# Minibinder design against an AcrR-family regulator

The target was an AcrR-family DNA-binding transcriptional regulator from Thermomonosporaceae.

Target sequence: MTATAPETGSTGPGPQPPGRRERKKQRTREALVDAAFTLFAEKGFDATTVEEIADAVDVSSRTFFRYFASKEDVALTFQEEQTRAVMAALAERPPDEPIMTALRHTVVEIARACEAGELGFEPGRFECMLTMMSDSPSLMAGSLEHAQRKQALLVEIIGRRMGLDPDEDLRPHVVAAATTCAFQASADVASRLGGKFSTLSETVDQAFAILENGLNEPSRPAG

Starting binder: SSSFSRDDDDEEILYLLRKARRAFRQGKGKELYRYARQAFLHFRNNGSDREQAEELAELLSEMARDPKGKEIFKELARDFAFSFLF

Backbone model:
């Protein structure tokens, strides 16, 4: 007796969990990434081969190439994960929320993930990534190009949330640029002036509260 | 008036890298950090030239191998990581 489970009413807007086949593919992909970064840390990026990465996971090089175009592609995985996390966090915000408020929540969530050692900020792993970039100018250039592509994506998403076309309106561009600069300023302040600020997420929260309230503060009175 | 030429940008990058290398040789950690950070941000904001990217990468590699430079390298690594988030 199989009760035909009725297909429940309309599917909600949320994503459905992946099936068994997709979970197996995801585990294999993650194993390849973990093996790659272990080998990169042990013997260096240039000295590590695709065959060694595949062997560490007990798969063929052909299987590796089903997931990644190259070992450079594996090295950039965390930047892709960071971009996906940012976009997902912003997409989860209520659609009628004011844009700077939505961005404030987004950047605080991302900063908290970084503080927890997620998104490639585990001790040692990030130092390994920067060492790889310093040993491979093409990898460093690719990382910078990825950051620029992320900026373009951010402009498009902000434009959609604001109901504006970035090709016809400056506001999505200004909002995106302000977001990037405020986050970077917060990271700089948190790293150098730690005694005055507690954590990255607290510093970012304050910075974006400033943006929410506007930047037209009075100049210092003359002497 | 109008923006400066890209030749002026190239001269600025070379200047920053030269100052960073001098500070590195002299053991001036705060200056090394400042100039290396400025050089990185200049590459990021103006696009990367392959030769300039290679010079920056070589400086970072030398810093990572030197016990005194390694501390500054770790500080830069933290700053550069956040540049890729937003």
């Amino acid at each position: 007796m199989t009760a035909t489970a009725p297909e429940t009413g309309s599917t909600g807007p949320g994503p459905q969990p992946p099936g068994r086949r997709e979970r197996k593919k995801q585990r294999t992909r993650e194993a390849l990434v973990d093996a790659a970064f272990t080998l990169f840390a042990e013997k260096g990026f240039d000295a590590t081969t695709v065959e060694e990465i595949a062997d560490a996971v007990d798969v063929s090089s052909r299987t590796f190439f089903r997931y990644f175009a190259s070992k450079e592609d594996v090295a950039l995985t965390f930047q892709e994960e960071q971009t996906r996390a940012v976009m997902a966090a912003l997409a989860e915000r209520p659609p009628d929320e004011p844009i700077m408020t939505a961005l404030r929540h987004t950047v605080v969530e991302i900063a908290r993930a970084c503080e927890a050692g997620e998104l490639g900020f585990e001790p040692g792993r990030f130092e390994c990534m920067l060492t790889m970039m310093s040993d491979s100018p093409s990898l460093m250039a690719g990382s910078l190009e990825h950051a620029q592509r992320k900026q373009a994506l951010l402009v498009e998403i902000i434009g959609r949330r604001m109901g504006l076309d970035p090709d016809e309106d400056l506001r999505p561009h200004v909002v995106a640029a302000a977001t990037t600069c405020a986050f970077q300023a917060s990271a700089d302040v948190a790293s150098r002036l730690g005694g005055k600020f507690s954590t990255l997420s607290e510093t970012v929260d304050q910075a974006f509260a400033i943006l929410e309230n506007g930047l037209n503060e009075p100049s210092r009175p003359a002497g | 008036s109008s923006s400066f030429s890209r030749d002026d940008d190239d001269e600025e990058i070379l200047y920053l890298l030269r100052k960073a290398r001098r500070a590195f040789r002299q053991g001036k950690g705060k200056e090394l950090y400042r100039y290396a950070r400025q050089a990185f941000l200049h590459f990021r904001n103006n696009g990367s030239d392959r030769e300039q990217a290679e010079e920056l990468a070589e400086l970072l590699s030398e810093m990572a191998r030197d016990p005194k430079g390694k501390e500054i390298f770790k500080e830069l690594a933290r700053d550069f990581a956040f540049s890729f988030l937003f």

All structures and binding outcomes here were computed by a model, and none was measured experimentally.

## Binder helices 2, 3 and 4

The first candidate carried L60->F in helix 3. The starting binder had no reliable pose, so none of its residues had assignable contacts. Computed binding stayed about level. The larger side chain left the pose unresolved, and the start remained the incumbent.

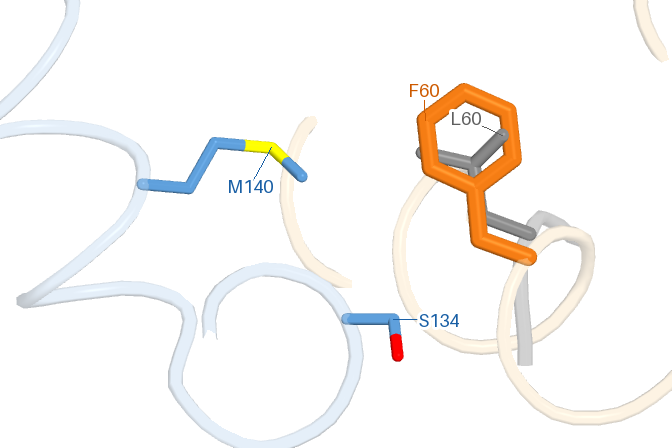
L60->F beside target S134 and M140, with the old side chain gray, the new one orange and target residues blue. In every panel, a dashed line is a polar contact in that particular model; the text goes by what most predictions agree on, which may be fewer bonds.

Next came R37->V in helix 2, A77->R in helix 4 and F86->G at the C terminus. Predicted affinity fell. With the binder still unplaced, no contacts could explain why.

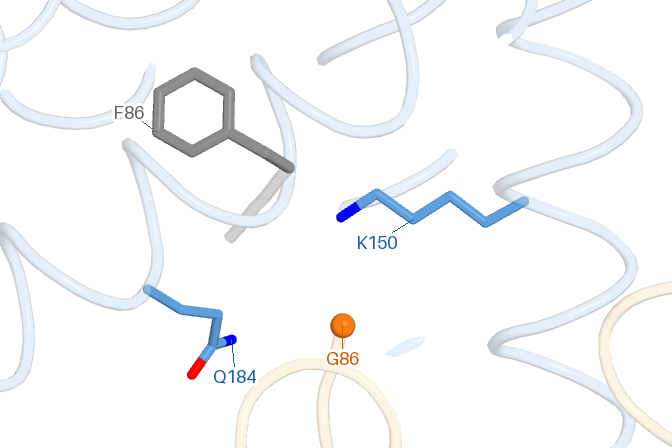
F86->G near target K150 and Q184, with the old binder laid onto the new pose.

Y33->W in helix 2 was combined with L60->S and, in helix 4, F84->Q. The set was expected to hurt, and again no clear pose emerged. Turning two hydrophobic residues polar may have removed useful packing surface.

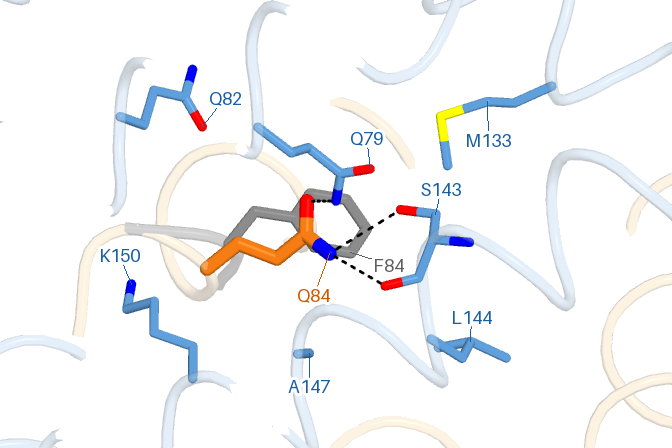
F84->Q among target residues including Q79, M133, L144 and A147.

R44->I in helix 2 was paired with F73->Y in helix 4. Computed binding went up, and this candidate became the incumbent. In a now defined pose, binder I44 lay against target A147 and Q151. Binder Y73 touched target S134 and M140 and hydrogen-bonded to the target backbone at L130 and S134. A compact hydrophobe and a ring with an added hydroxyl plausibly provided two anchors, though neither substitution was tested alone.

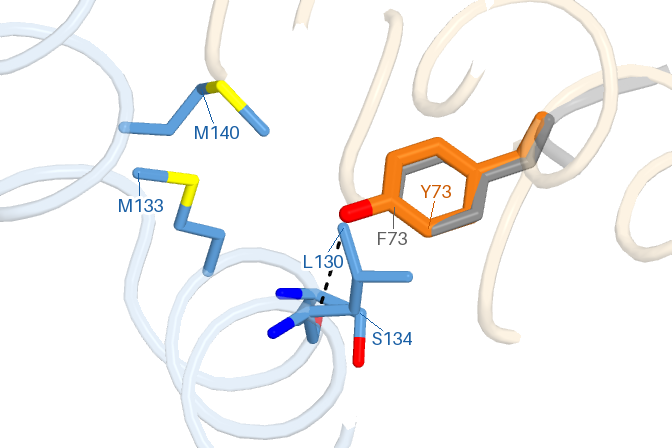
F73->Y with target L130, M133, S134 and M140, the old binder overlaid on the new pose.

## Around target L144

L56->R replaced a helix 3 leucine that rested on target L144. Predicted affinity fell sharply, and the model could no longer place the binder. A long, charged side chain was probably a poor neighbor for that leucine.

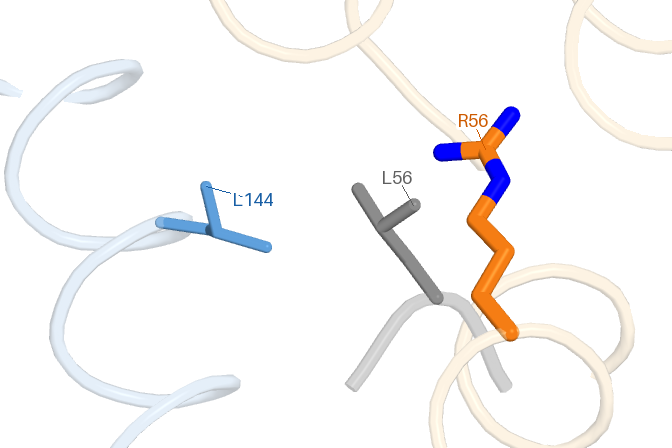
L56->R beside target L144.

L56->V shortened the same contact residue. Computed binding rose greatly, and V56 joined I44 and Y73 in the incumbent. The valine only grazed target L144, but the pose moved: binder I44 reached target L144, binder L60 met target A141, and the backbone of binder G47 hydrogen-bonded to target Q148. Binder R50 and A57 gave up some packing. The smaller hydrophobe may have let its neighbors settle more favorably.

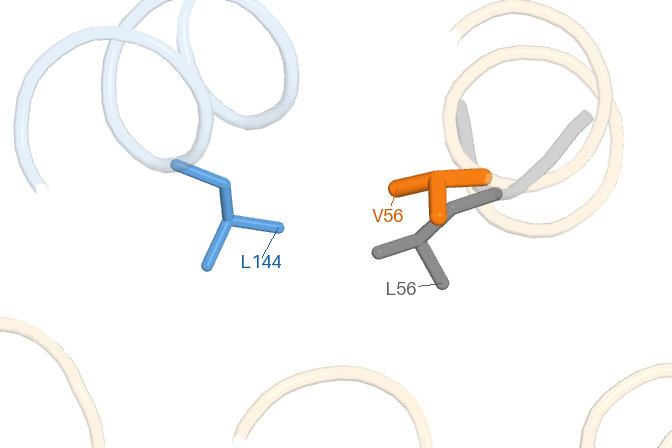
L56->V beside target L144, with the old binder superposed on the new pose.

F40->E, F43->V and F86->L replaced three aromatics. In helix 2, F40 had touched target L144, and F43 target L144, E145 and Q148. Binder F86 had contacted target V86, V107 and F183, with a backbone hydrogen bond to target K150. By the model, this candidate was much less likely to bind. Binder L86 stayed in roughly the same site, while E40 and V43 made only glancing contact. Stripping the rings from target L144 and placing a charge nearby was a likely cost.

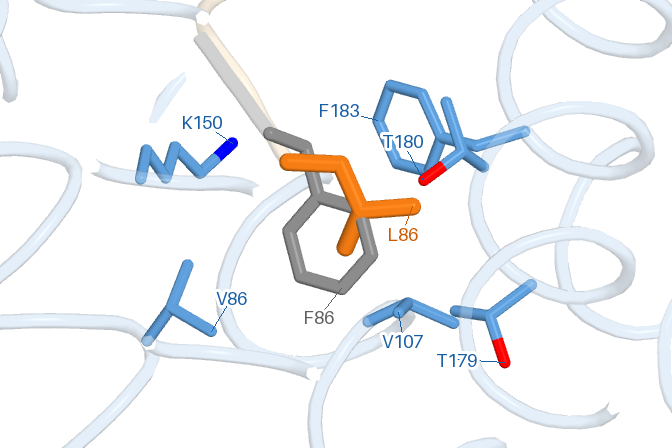
F86->L among target V86, V107, K150, T179, T180 and F183.

## The target patch from M140 to L144

F80->M changed a helix 4 residue that leaned on target M140. Computed binding went down. Methionine kept that contact, but the binder shifted, separating its L60 from target A141 and its A64 from target P137. The rigid ring may have held the arrangement better than a flexible chain.

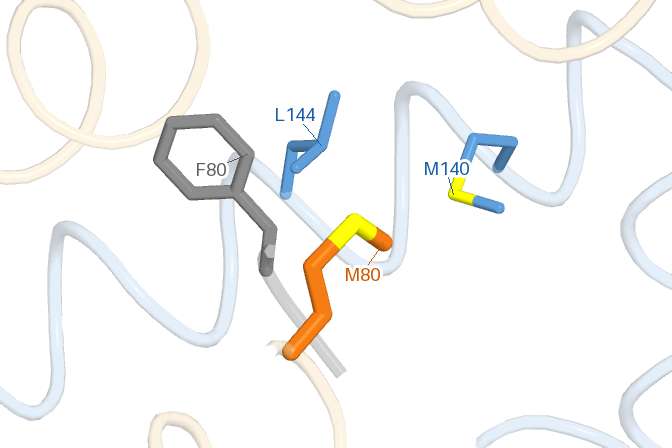
F80->M with target M140 and L144.

L60->H and L76->F came together. Binder L60 had covered target M140 and A141, while L76 in helix 4 only brushed M140. The pair was expected to hurt badly. Binder H60 met target M133, S134 and M140 in an altered pose, and F76 found no lasting partner. A polar ring perhaps suited this nonpolar patch poorly, although the added bulk at position 76 could also have mattered.

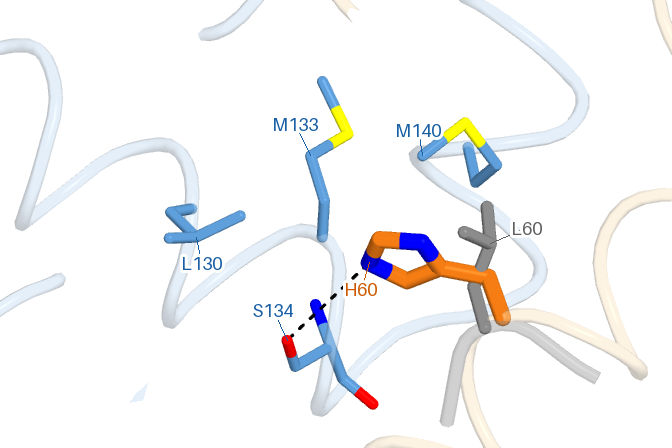
L60->H with target L130, M133, S134 and M140, the old binder laid onto the new pose.

V56->F enlarged the residue that skimmed target L144. Predicted affinity dropped steeply. The ring gained no real packing, and binder I44 and L60 came away from target L144 and A141, respectively. Together with the leucine and arginine results, this suggested that position 56 had little room for bulk.

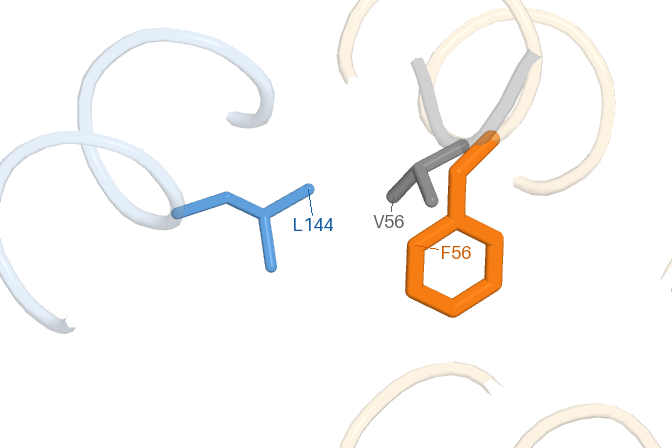
V56->F beside target L144, with the old binder overlaid on the new pose.

## Binder position 85 and target F126

K30->D reversed a helix 2 charge that had no stable target contact, and L85->I changed a helix 4 residue lying against target F126. Computed binding went far down. Binder I85 contacted target F121 and F183 instead, while I44, L60 and A64 lost packing as the pose moved. That displacement may have been the cost, but it could not be assigned to either substitution.

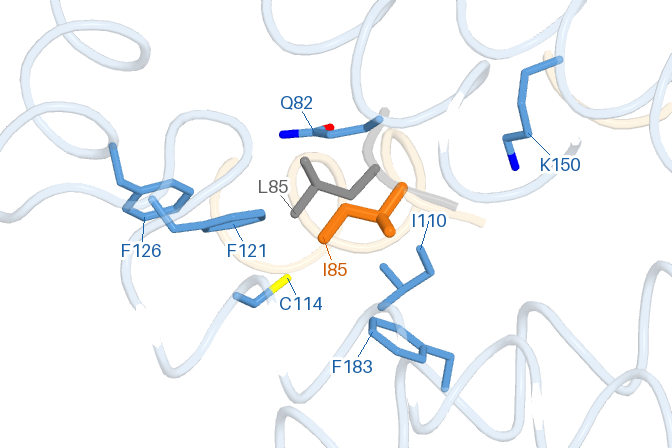
L85->I among target residues including F121, F126 and F183.

F40->Y and L85->M altered the residues touching target L144 and F126, respectively. The model judged binding much less likely. Binder Y40 kept its contact, and M85 reached target Q82, I110, C114, F121 and F183, yet binder I44, L60 and A64 again lost packing. Richer contact at one site apparently did not repay disturbance elsewhere.

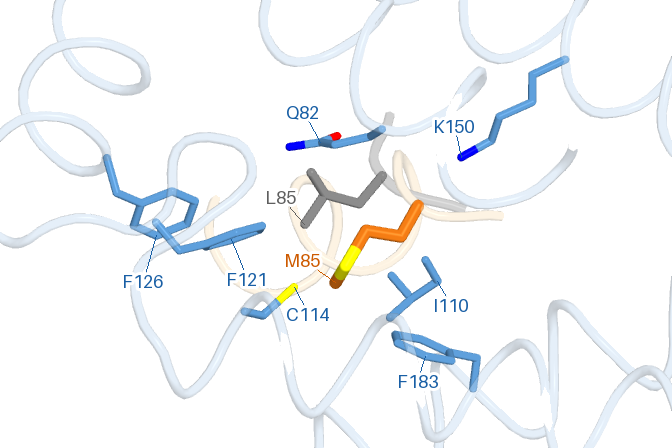
L85->M among target residues including Q82, I110, C114, F121 and F183.

## The target stretch from M133 to A141

I44->T was tested with Y73->K. Binder I44 had touched target L144 and A147. Binder Y73 had lain across target M133, S134, P137 and M140, hydrogen-bonding to the backbone of M133 and S136. Predicted affinity plunged, and no dependable pose remained. Both proposed anchors had probably been weakened at once.

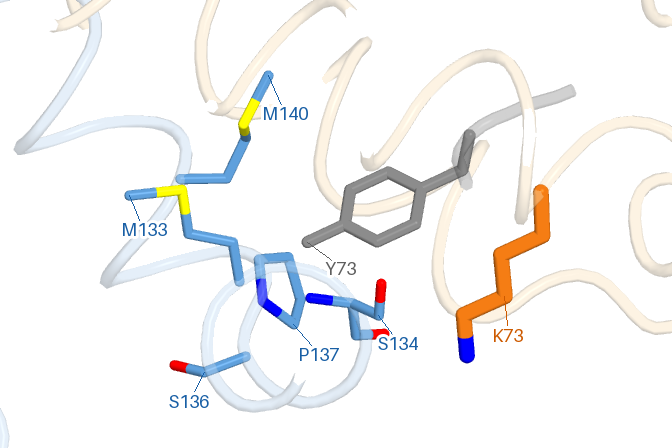
Y73->K with target M133, S134, S136, P137 and M140, the variant laid onto the incumbent's pose.

K74->N shortened a helix 4 residue that contacted target S134. This lone substitution was expected to do substantial harm. Binder N74 had no steady partner, and Y73 lost its hydrogen bond to target S136 as the pose changed. Lysine's reach, or its greater preference for a helix, may have supported this edge.

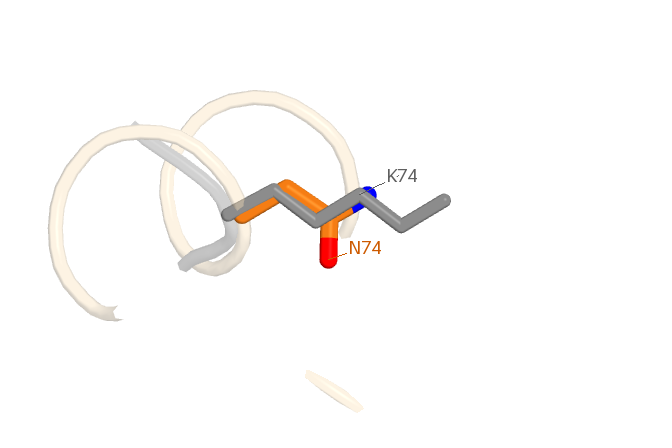
K74->N, with the old binder laid onto the new pose and no target residue near enough to draw.

A57->V in helix 3 and L76->R replaced residues in faint contact with target A141 and M140, respectively. Computed binding fell heavily, and the binder's placement became uncertain. No contacts were available to explain this, but a charge near target M140 or a beta-branched residue within helix 3 could have contributed.

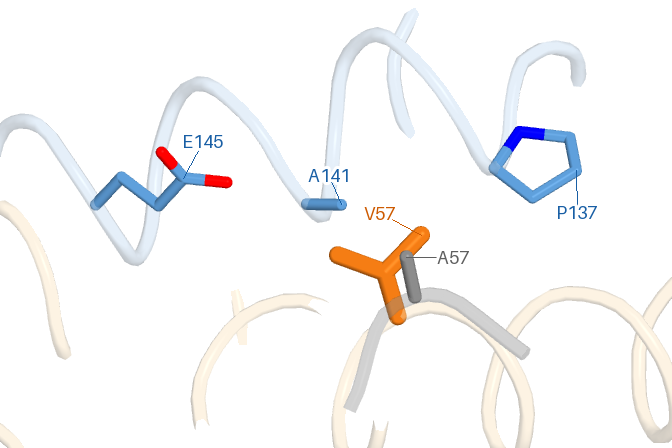
A57->V with target P137, A141 and E145, the variant overlaid on the incumbent's pose.

## Binder position 84 and helix 3

F43->N, V56->A and F84->L were made together. Binder F43 had contacted target L144, E145 and Q148, V56 had grazed target L144, and F84 had sat among target M133, M140, S143, L144 and A147. The candidate was far less likely to bind, by the model, and lacked a trustworthy pose. Shrinking three side chains around target L144 probably left too little packing there.

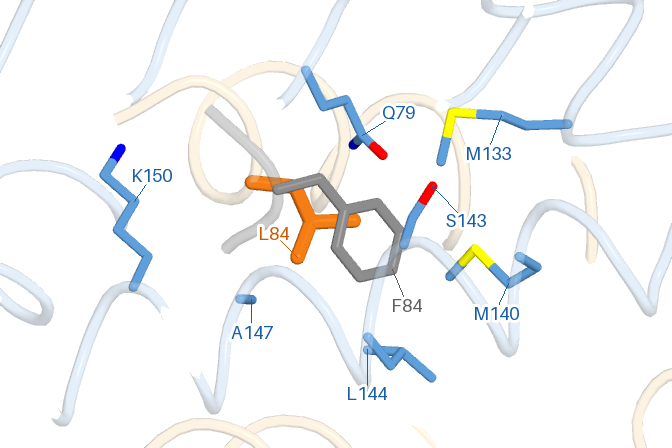
F84->L among target residues including M133, M140, S143, L144 and A147.

A57->L, F84->L and L85->I were also made together. Binder A57 had scarcely reached target A141, F84 had occupied the site between target M133 and A147, and L85 had touched target F126. Predicted affinity rose, and all three substitutions entered the incumbent.

Binder L57 now covered target P137, S138 and A141. Binder L84 turned toward target F78, Q79, F126 and M129 while keeping M133, and binder I85 nestled among target C114, F121, F126, F183 and L200. The backbone of binder S83 also gained a hydrogen bond to target Q79. The adjacent aliphatic residues may have fitted this hydrophobic region as a pair. Each had earlier appeared in a rejected combination, so no single substitution could be credited.

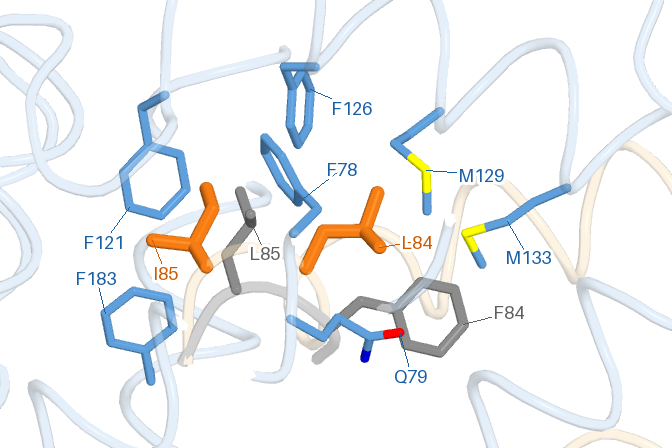
F84->L and L85->I with target F78, Q79, F121, F126, M129, M133 and F183, the old binder laid onto the new pose.

## The whole interface

The best design overall carried R44->I, L56->V, A57->L, F73->Y, F84->L and L85->I. Its computed binding was far above that of the start, and its interface was confidently modelled.

Final binder: SSSFSRDDDDEEILYLLRKARRAFRQGKGKELYRYARQAFLHFINNGSDREQAEEVLELLSEMARDPKGKEIYKELARDFAFSLIF

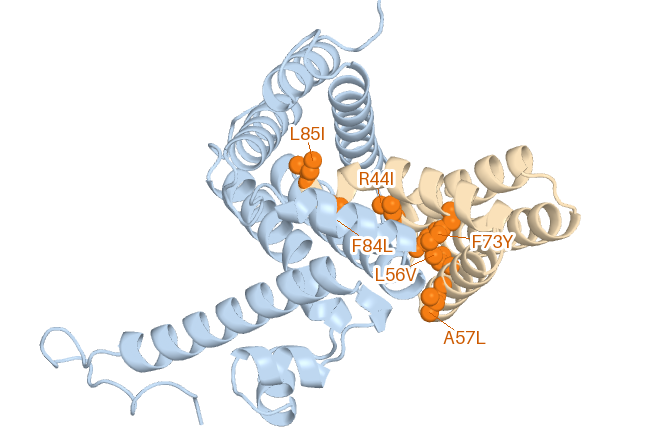
The final complex, with the target pale blue, the binder pale orange and side chains that differ from the start as orange spheres.

The predictions favored a broad hydrophobic face along target P137 to Q151. Binder F40, F43, I44 and F80 surrounded target L144, while leucines at binder positions 57 and 60 covered target P137 and A141. Position 56 did best with a small valine, despite making little contact itself. Near target S134, the preferred binder residues were Y73, able both to pack and to hydrogen-bond to backbone, and K74. At the C terminus, aliphatic L84 and I85 and aromatic F86 filled the region lined by target F78, F121, F126 and F183.

The predictions disfavored bulk or charge at binder position 56, methionine at 80 and asparagine at 74. Combinations that put polar residues at 40, 43, 44, 60 or 76, or lysine at 73, also fared poorly, though those effects were not isolated. Extra local contacts were not expected to help when they came at the price of packing along target P137 to L144.